The target was a bacterial ABC transporter ATP-binding protein: MKIGETPVEPAVVVDDLVVTRGKGKARKEILHGISCELPTGSITGLLGSSGCGKTTLIRTVVGAQRITSGSVRVLGEPAGTPRLRRLVSYTSQNLSIYPDISVADNVTYFARLAGAGSSSVAEAIETVGLDEQRNQLVSTLSGGQASRTSLACALVGKPQLLVLDEPTVGLDPLTRESLWTTFRNLANRGVTLLVSSHVMDEARHCDSVLLMRDGEFLAHEPIAHLQERTRTTNAEDAFLALVKQQDHEEANR

The starting binder was a nanobody: QVQLQQSGGGLVQAGGSLRLSCAASGRTRSNGEIGWFRQAPGKEREFVGGIYWRFGDATYADSVRGRFTISRDDAKATVYLQMNSLKPEDTAVYYCATTRIDASFRLSPYSLIWGQGTQVTVSS

The predicted pose of the binder on its target:
Amino acid sequence: MKIGETPVEPAVVVDDLVVTRGKGKARKEILHGISCELPTGSITGLLGSSGCGKTTLIRTVVGAQRITSGSVRVLGEPAGTPRLRRLVSYTSQNLSIYPDISVADNVTYFARLAGAGSSSVAEAIETVGLDEQRNQLVSTLSGGQASRTSLACALVGKPQLLVLDEPTVGLDPLTRESLWTTFRNLANRGVTLLVSSHVMDEARHCDSVLLMRDGEFLAHEPIAHLQERTRTTNAEDAFLALVKQQDHEEANR
Amino acid sequence: QVQLQQSGGGLVQAGGSLRLSCAASGRTRSNGEIGWFRQAPGKEREFVGGIYWRFGDATYADSVRGRFTISRDDAKATVYLQMNSLKPEDTAVYYCATTRIDASFRLSPYSLIWGQGTQVTVSS
Repeated sequence: MKIGETPVEPAVVVDDLVVTRGKGKARKEILHGISCELPTGSITGLLGSSGCGKTTLIRTVVGAQRITSGSVRVLGEPAGTPRLRRLVSYTSQNLSIYPDISVADNVTYFARLAGAGSSSVAEAIETVGLDEQRNQLVSTLSGGQASRTSLACALVGKPQLLVLDEPTVGLDPLTRESLWTTFRNLANRGVTLLVSSHVMDEARHCDSVLLMRDGEFLAHEPIAHLQERTRTTNAEDAFLALVKQQDHEEANR
Repeated sequence: QVQLQQSGGGLVQAGGSLRLSCAASGRTRSNGEIGWFRQAPGKEREFVGGIYWRFGDATYADSVRGRFTISRDDAKATVYLQMNSLKPEDTAVYYCATTRIDASFRLSPYSLIWGQGTQVTVSS
């Protein structure tokens, strides 16, 4: 561990972030003063159950969520700054691609929105492994191939931060593994990835896991380190151990 | 802003024991890592062991595993390093440190808050 050297700037810095929803007396605090940093060129797995605050955090990072207090900085700028539109790419669970045109046509459309040329289109398609399907209509693709088309569309502008919301849901095991290989290759090329999932086993693909529950972070660390300090052998048991420890701490207050 | 105040240390003969303390003031509600580093003369500062403020067991460098124990007292916002079976090669300035955020030392090595350091000298 290198200590005291000039740091590499993190891609995302979240500092004491509070987000509330609603108005007046019905306001509810969703994020409870959370802090984290996402290292540049890393894959961070955002893990937690449905309703724990993952989507709200993602929305703050991409600039689509008003914050109550604290700060979110992305690539050195406040989240939502117009310059970030070309540097941050976001895919939601719902695919936003056109089924009635080809893979290549979809990627070309998004390339034009991003100011990218034909070489970027070819590169994005190759990156996601769809060279053989490039002229095929999206409506004729498997679910996995459609997901890869959406990923290619997100990549074609060459983002520095890629935020993926449940990108592997509904995919067969071989397709899921292939997609994670693609994510790793992007990270090795310097892209920073934030990947949400409710499937704890996907932690093994990530450089670190950011475990979230009820608007708080339980942990942010490599899965092997978490397993060591919870004395567990898989990610699900590690998460449950932390939940039990949190519940005991709160009960004893 | 979190501040760390160290106490303990000193001179001890090989085989002896010492306990170091690290008290935090101004601590936020974050659940980051707090722990210990050491630096011998002419050497790089190295990790000794760490624990999260709220959850989980401590982890240790291989060189001290089984001899050093980290514990915490949440009510006093204090972390302890119990050093047993001390060896001359344990001689160093010991620093406590904590992450500024809800993360381990491995993820935020440049954002650490440091205590002032305390000398431990183990005579042969």

The site centered on target strands around Glu37 and His220, flanked by the N-terminal segment and by helices bearing His225, Arg229 and Glu249. The binder's CDR3 loop lay against the strands, CDR2 faced the helices, and framework residues covered target Met1 and Ile3. Numbering is sequential along each chain, not by an antibody scheme.

All structures, and all gains or losses described here, were computed rather than measured. Each step mutated the incumbent, the best design so far, and its mutations were discarded unless noted.

## Step 1: Positions 29, 104 and 111

Arg29→Asn, Ser104→Ala and Ser111→Asn came together. Arg29 had grazed target Asp16 and Gly33, Ser104 had paired backbones with target His220, and Ser111 had hydrogen-bonded to target Glu37. The variant was predicted to bind far worse and could not be placed reliably. Disturbing the serines' polar contacts may have contributed.

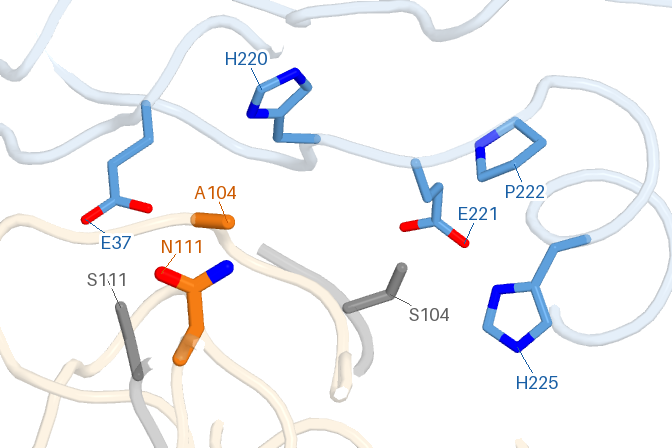
Ser104→Ala and Ser111→Asn overlaid on the earlier pose near target Glu37 and His220, with old side chains gray, new ones orange and target residues blue. In every panel, a dashed line is a polar contact in that particular model; the text counts only contacts that most of the models share.

## Step 2: Positions 32, 52 and 107

The mutations were Gly32→Ala, Tyr52→His and Leu107→Val. Gly32 had no steady partner, Tyr52 had hydrogen-bonded to target Glu221 and leaned on Arg229, and Leu107 had touched target Ser208, His220 and Glu221. The variant scored above the start and became the incumbent.

Ala32 stayed unengaged, His52 kept only Arg229, and Val107 gave up Ser208. Binder Asp57 switched its salt bridge from target Arg231 to Arg229. Smaller side chains may have let the loops settle, but the contacts, mostly losses, did not explain the gain.

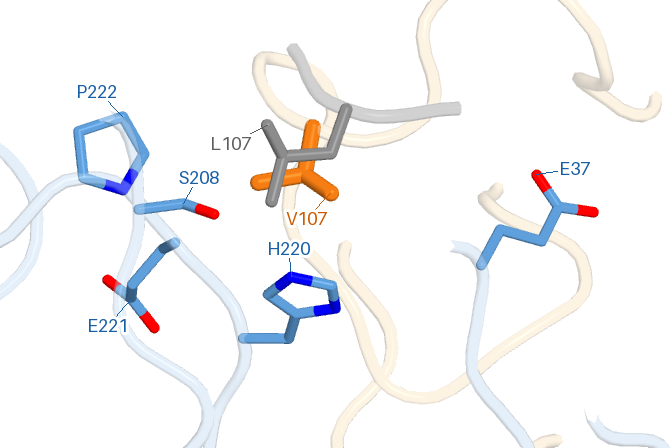
Leu107→Val beside target Ser208, His220 and Glu221.

## Step 3: Positions 29, 54 and 103

Arg29→Phe and Arg54→Ile replaced the salt-bridge partners of target Asp16 and Glu249, respectively, while Ala103→Pro changed a residue resting on target His220. Together they were predicted to destabilize the complex severely. No dependable pose emerged; hydrophobic groups probably could not substitute for the charge pairs, and proline may have strained CDR3.

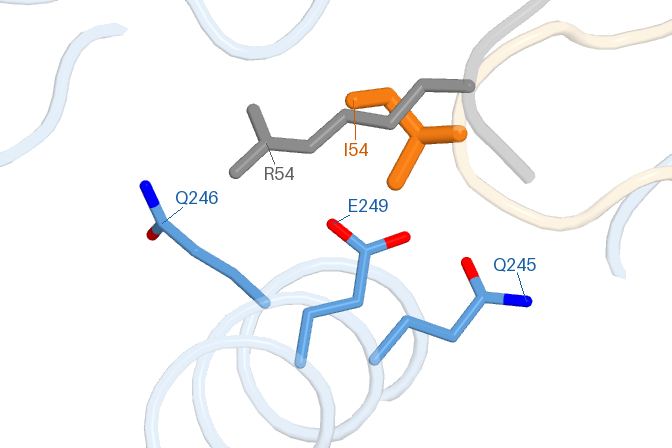
Arg54→Ile overlaid on the earlier pose near target Gln245, Gln246 and Glu249.

## Step 4: Positions 57, 106 and 111

This step combined Asp57→Phe, Arg106→Asn and Ser111→Thr. Asp57 had paired with target Arg229, Arg106 had lain against target Met1, Pro222 and His225, and Ser111 had brushed target Glu37. The variant greatly underperformed in silico, and its placement was uncertain. Phenylalanine may have crowded Arg229, while asparagine lacked arginine's reach.

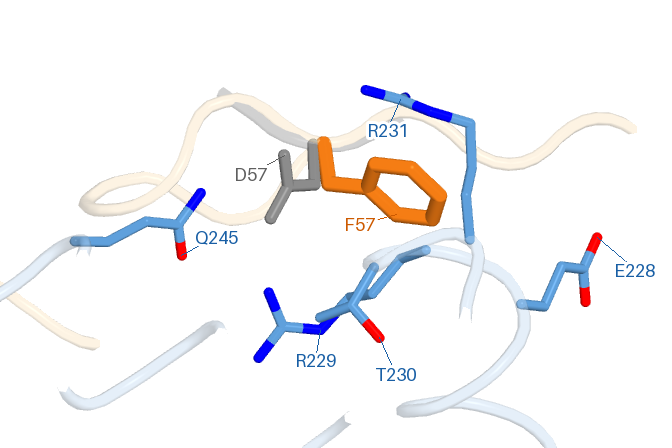
Asp57→Phe overlaid on the earlier pose near target Arg229 and Arg231.

## Step 5: Positions 57, 107 and 109

Asp57→Thr changed the partner of target Arg229, Val107→Leu restored the original residue beside target His220 and Glu221, and Pro109→Gly removed a ring touching target Met1. The result was expected to be a much weaker binder. Its contacts could not be assigned, though a lost charge pair and a looser CDR3 were plausible causes.

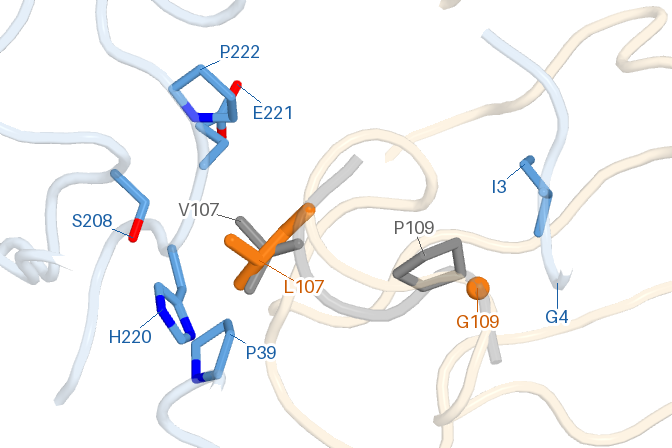
Val107→Leu and Pro109→Gly with target Ile3, His220 and Glu221.

## Step 6: Positions 54, 105 and 107

Arg54→Lys, Phe105→Asp and Val107→Ser altered a salt bridge to target Glu249, packing against Met1, and packing against His220 and Glu221, respectively. The variant scored far below the incumbent, without a credible pose. Since lysine preserved the charge, suspicion fell mainly on turning hydrophobic CDR3 residues polar.

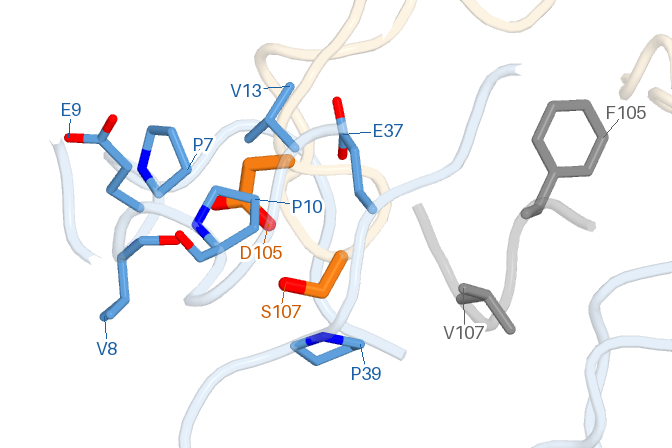
Val107→Ser and Phe105→Asp overlaid on the earlier pose, with target Pro10, Glu37 and Pro39.

## Step 7: Positions 52 and 104

His52→Phe accompanied Ser104→Gly. His52 had rested on target Arg229, while Ser104 had bonded to the backbone of target His220 and touched Glu221. Predicted binding was far worse, and the geometry was unresolved. Glycine can make the same backbone bond, but its flexibility may have loosened the pairing; phenylalanine also lacked histidine's polarity.

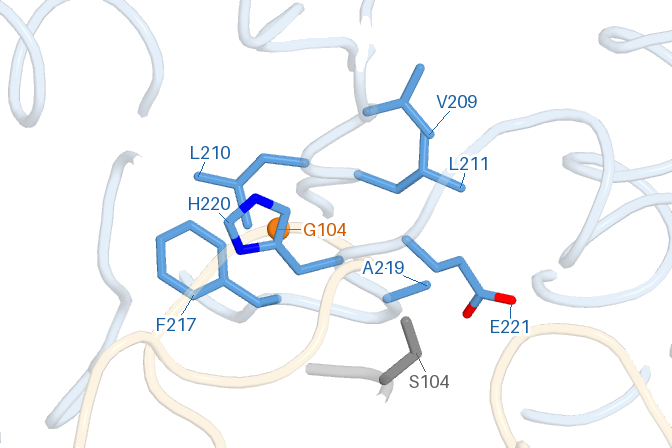
Ser104→Gly overlaid on the earlier pose near target His220 and Glu221.

## Step 8: Positions 31, 55 and 108

Next came Asn31→Phe, Phe55→Thr and Ser108→Gly. Asn31 had hydrogen-bonded to the backbone of target Phe217 and touched Leu218, Phe55 had covered target Gln245, Gln246 and Glu249, and Ser108 had skimmed target Glu37. The set was predicted to destabilize the complex greatly. No trustworthy model resulted, but phenylalanine's side chain could not supply Asn31's hydrogen bond, a possible cost.

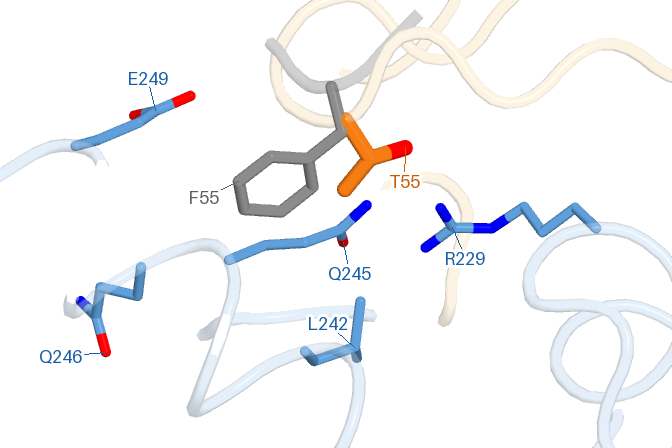
Phe55→Thr overlaid on the earlier pose near target Gln245, Gln246 and Glu249.

## Step 9: Positions 27, 31 and 110

Arg27→Asn, Asn31→Ser and Tyr110→Asp changed residues that had, in turn, salt-bridged target Asp16, bonded to Phe217 and rested on Pro7. The variant scored far below the incumbent and found no well-defined position. Removing a positive charge and adding a negative one probably suited this largely acidic site poorly.

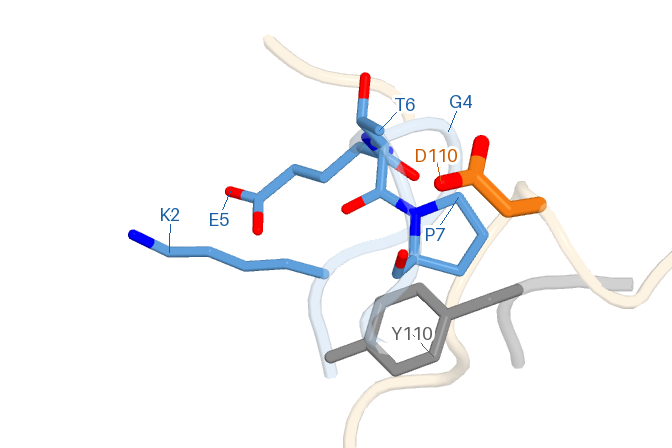
Tyr110→Asp overlaid on the earlier pose near target Glu5 and Pro7.

## Step 10: Positions 30 and 103

Ser30→Arg changed a CDR1 residue with no steady contact, and Ala103→Gly trimmed one lying against target His220. The variant was expected to be a much stronger binder, and both mutations were carried forward.

Arg30 formed a salt bridge with target Glu249, despite the like charge of nearby Arg253. Gly103 only grazed His220, while binder Asp102 gained backbone pairing with target Ser35, and binder Asp57 a hydrogen bond to target Gln245. Some packing on target Leu218 and Glu221 was lost. The new charge pair, a reseated CDR3, or both could have produced the gain.

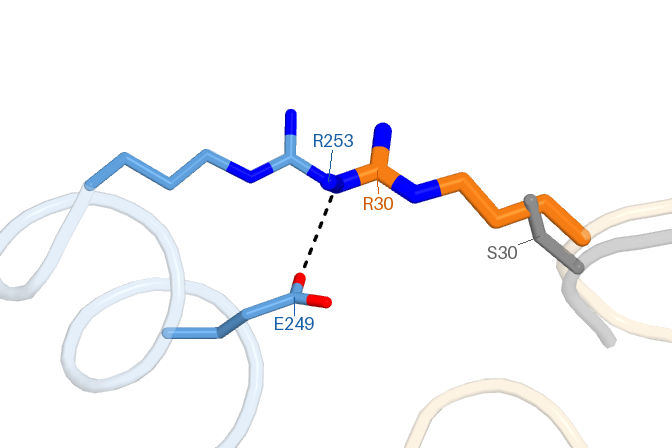
Ser30→Arg beside target Glu249 and Arg253.

## Step 11: Positions 55, 57 and 112

The mutations were Phe55→Asn, Asp57→Asn and Leu112→Trp. Phe55 had touched target Gln245 and Gln246, Asp57 had engaged target Arg229 and Gln245, and Leu112 had lacked a steady partner. The variant outperformed the incumbent in silico and replaced it.

Both asparagines hydrogen-bonded to Arg229, partly through backbone atoms, and binder His52 joined them. Trp112 reached target Met1. The polar network apparently compensated for the lost salt bridge, though the added hydrophobic contact may have shared the credit.

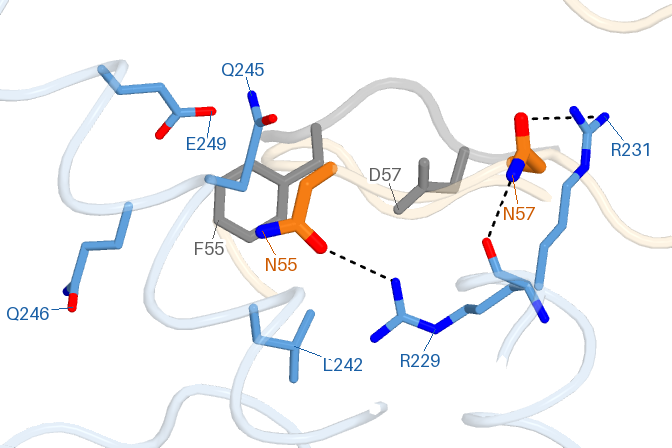
Phe55→Asn and Asp57→Asn near target Arg229, Arg231 and Gln245.

## Step 12: Positions 100, 102 and 105

Arg100→Trp, Asp102→Glu and Phe105→Ile all fell in CDR3. Arg100 and Phe105 had only brushed target Ser35 and Met1, respectively, whereas Asp102 had paired backbones with target Ser35 and His220 and touched Phe217. The variant was predicted to bind far worse, with no reliable arrangement. Extra bulk at 100 or 102 may have disrupted that pairing.

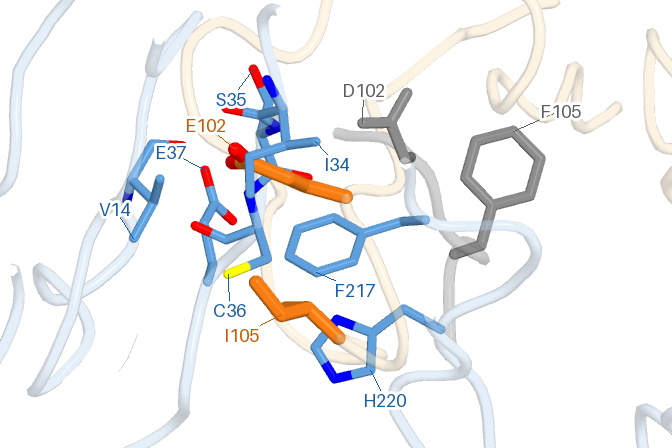
Asp102→Glu and Phe105→Ile overlaid on the earlier pose, with target Ser35, Phe217 and His220.

## Step 13: Positions 59 and 103

Thr59→Lys was paired with Gly103→Lys. Thr59 had hydrogen-bonded to target His225 and nestled against Glu228 and Arg229; Gly103 had lightly touched target His220. The pair was predicted to destabilize the complex sharply. The new contacts were indeterminate, but long, positive side chains may have fitted poorly beside Arg229 and the paired backbones.

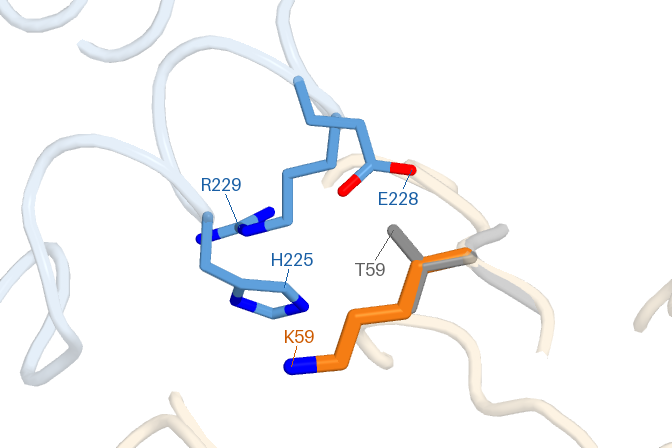
Thr59→Lys overlaid on the earlier pose near target His225, Glu228 and Arg229.

## Step 14: Positions 27, 103 and 112

Arg27→His, Gly103→Ser and Trp112→Leu altered, respectively, a salt bridge to target Asp16, a glancing contact with His220 and packing against Met1. The variant underperformed by a wide margin in silico.

His27 had no steady partner, and Leu112 merely grazed target Ile3. Ser103 pressed on His220, while binder Asp102 lost its bonds to target Ser35. This mirrored step 10 and suggested that a side chain at 103 hindered the Ser35 pairing, although neither step isolated that position.

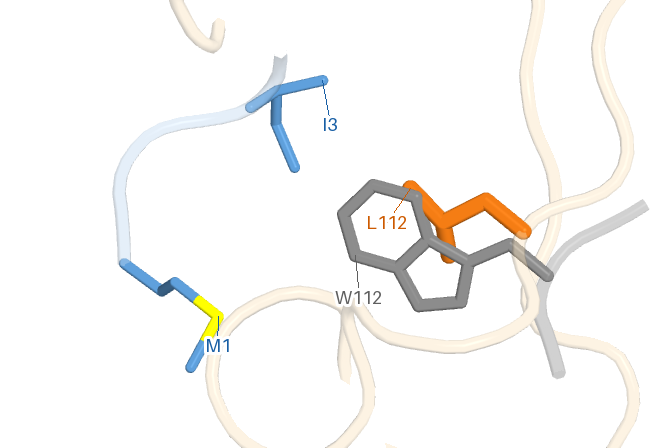
Trp112→Leu beside target Met1 and Ile3.

## Step 15: Positions 29 and 100

Arg29→Gly came with Arg100→Met. Arg29 had salt-bridged target Asp16 and hydrogen-bonded to Ser35 and the Gly33 backbone, while Arg100 had scarcely reached Ser35. The variant was expected to be a much weaker binder and yielded no convincing pose. Loss of Arg29's polar network seemed the likelier cause.

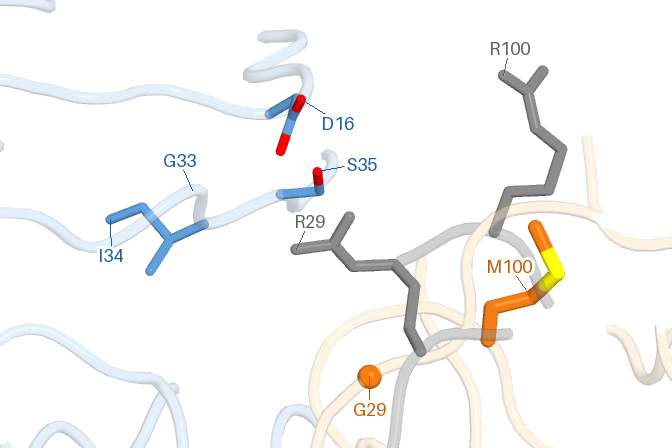
Arg29→Gly and Arg100→Met near target Asp16, Gly33 and Ser35.

## The resulting design

The best design came from step 11 and scored far above the start: QVQLQQSGGGLVQAGGSLRLSCAASGRTRRNAEIGWFRQAPGKEREFVGGIHWRNGNATYADSVRGRFTISRDDAKATVYLQMNSLKPEDTAVYYCATTRIDGSFRVSPYSWIWGQGTQVTVSS

It carried Ser30→Arg, Gly32→Ala, Tyr52→His, Phe55→Asn, Asp57→Asn, Ala103→Gly, Leu107→Val and Leu112→Trp.

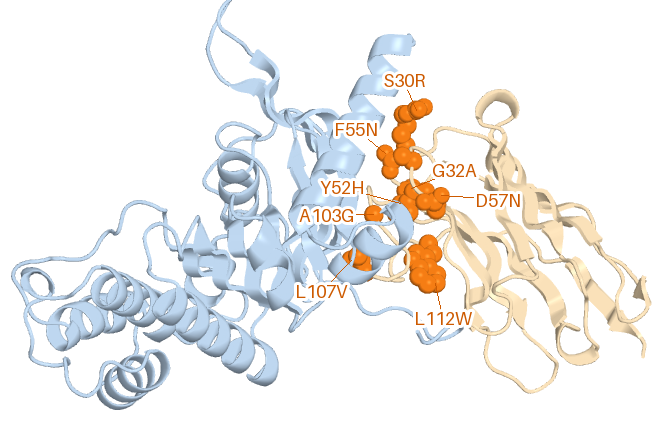
The final complex, with the target pale blue, the binder pale orange and side chains that differ from the start as orange spheres.

## What the target favored

Because mutations always came in groups, individual preferences remained inferences. The predictions favored binder arginines facing acidic residues: 27 and 29 at target Asp16, and 30 and 54 at Glu249. Around target Arg229 and His225, they favored compact hydrogen-bonding side chains, namely the binder's His52, Asn55, Asn57 and Thr59.

At the center, the favored CDR3 paired the backbones of Asp102 and Ser104 with the target at Ser35 and His220, with glycine at 103 between them. Binder Ile101, Val107 and Tyr110 supplied packing, and Trp112 and Trp114 covered target Met1 and Ile3.

The predictions disfavored combinations that removed the salt-bridging arginines, put bulk at 57, 59 or 103, replaced Asn31 or Ser104, or placed small polar or acidic residues at 105, 107 or 110.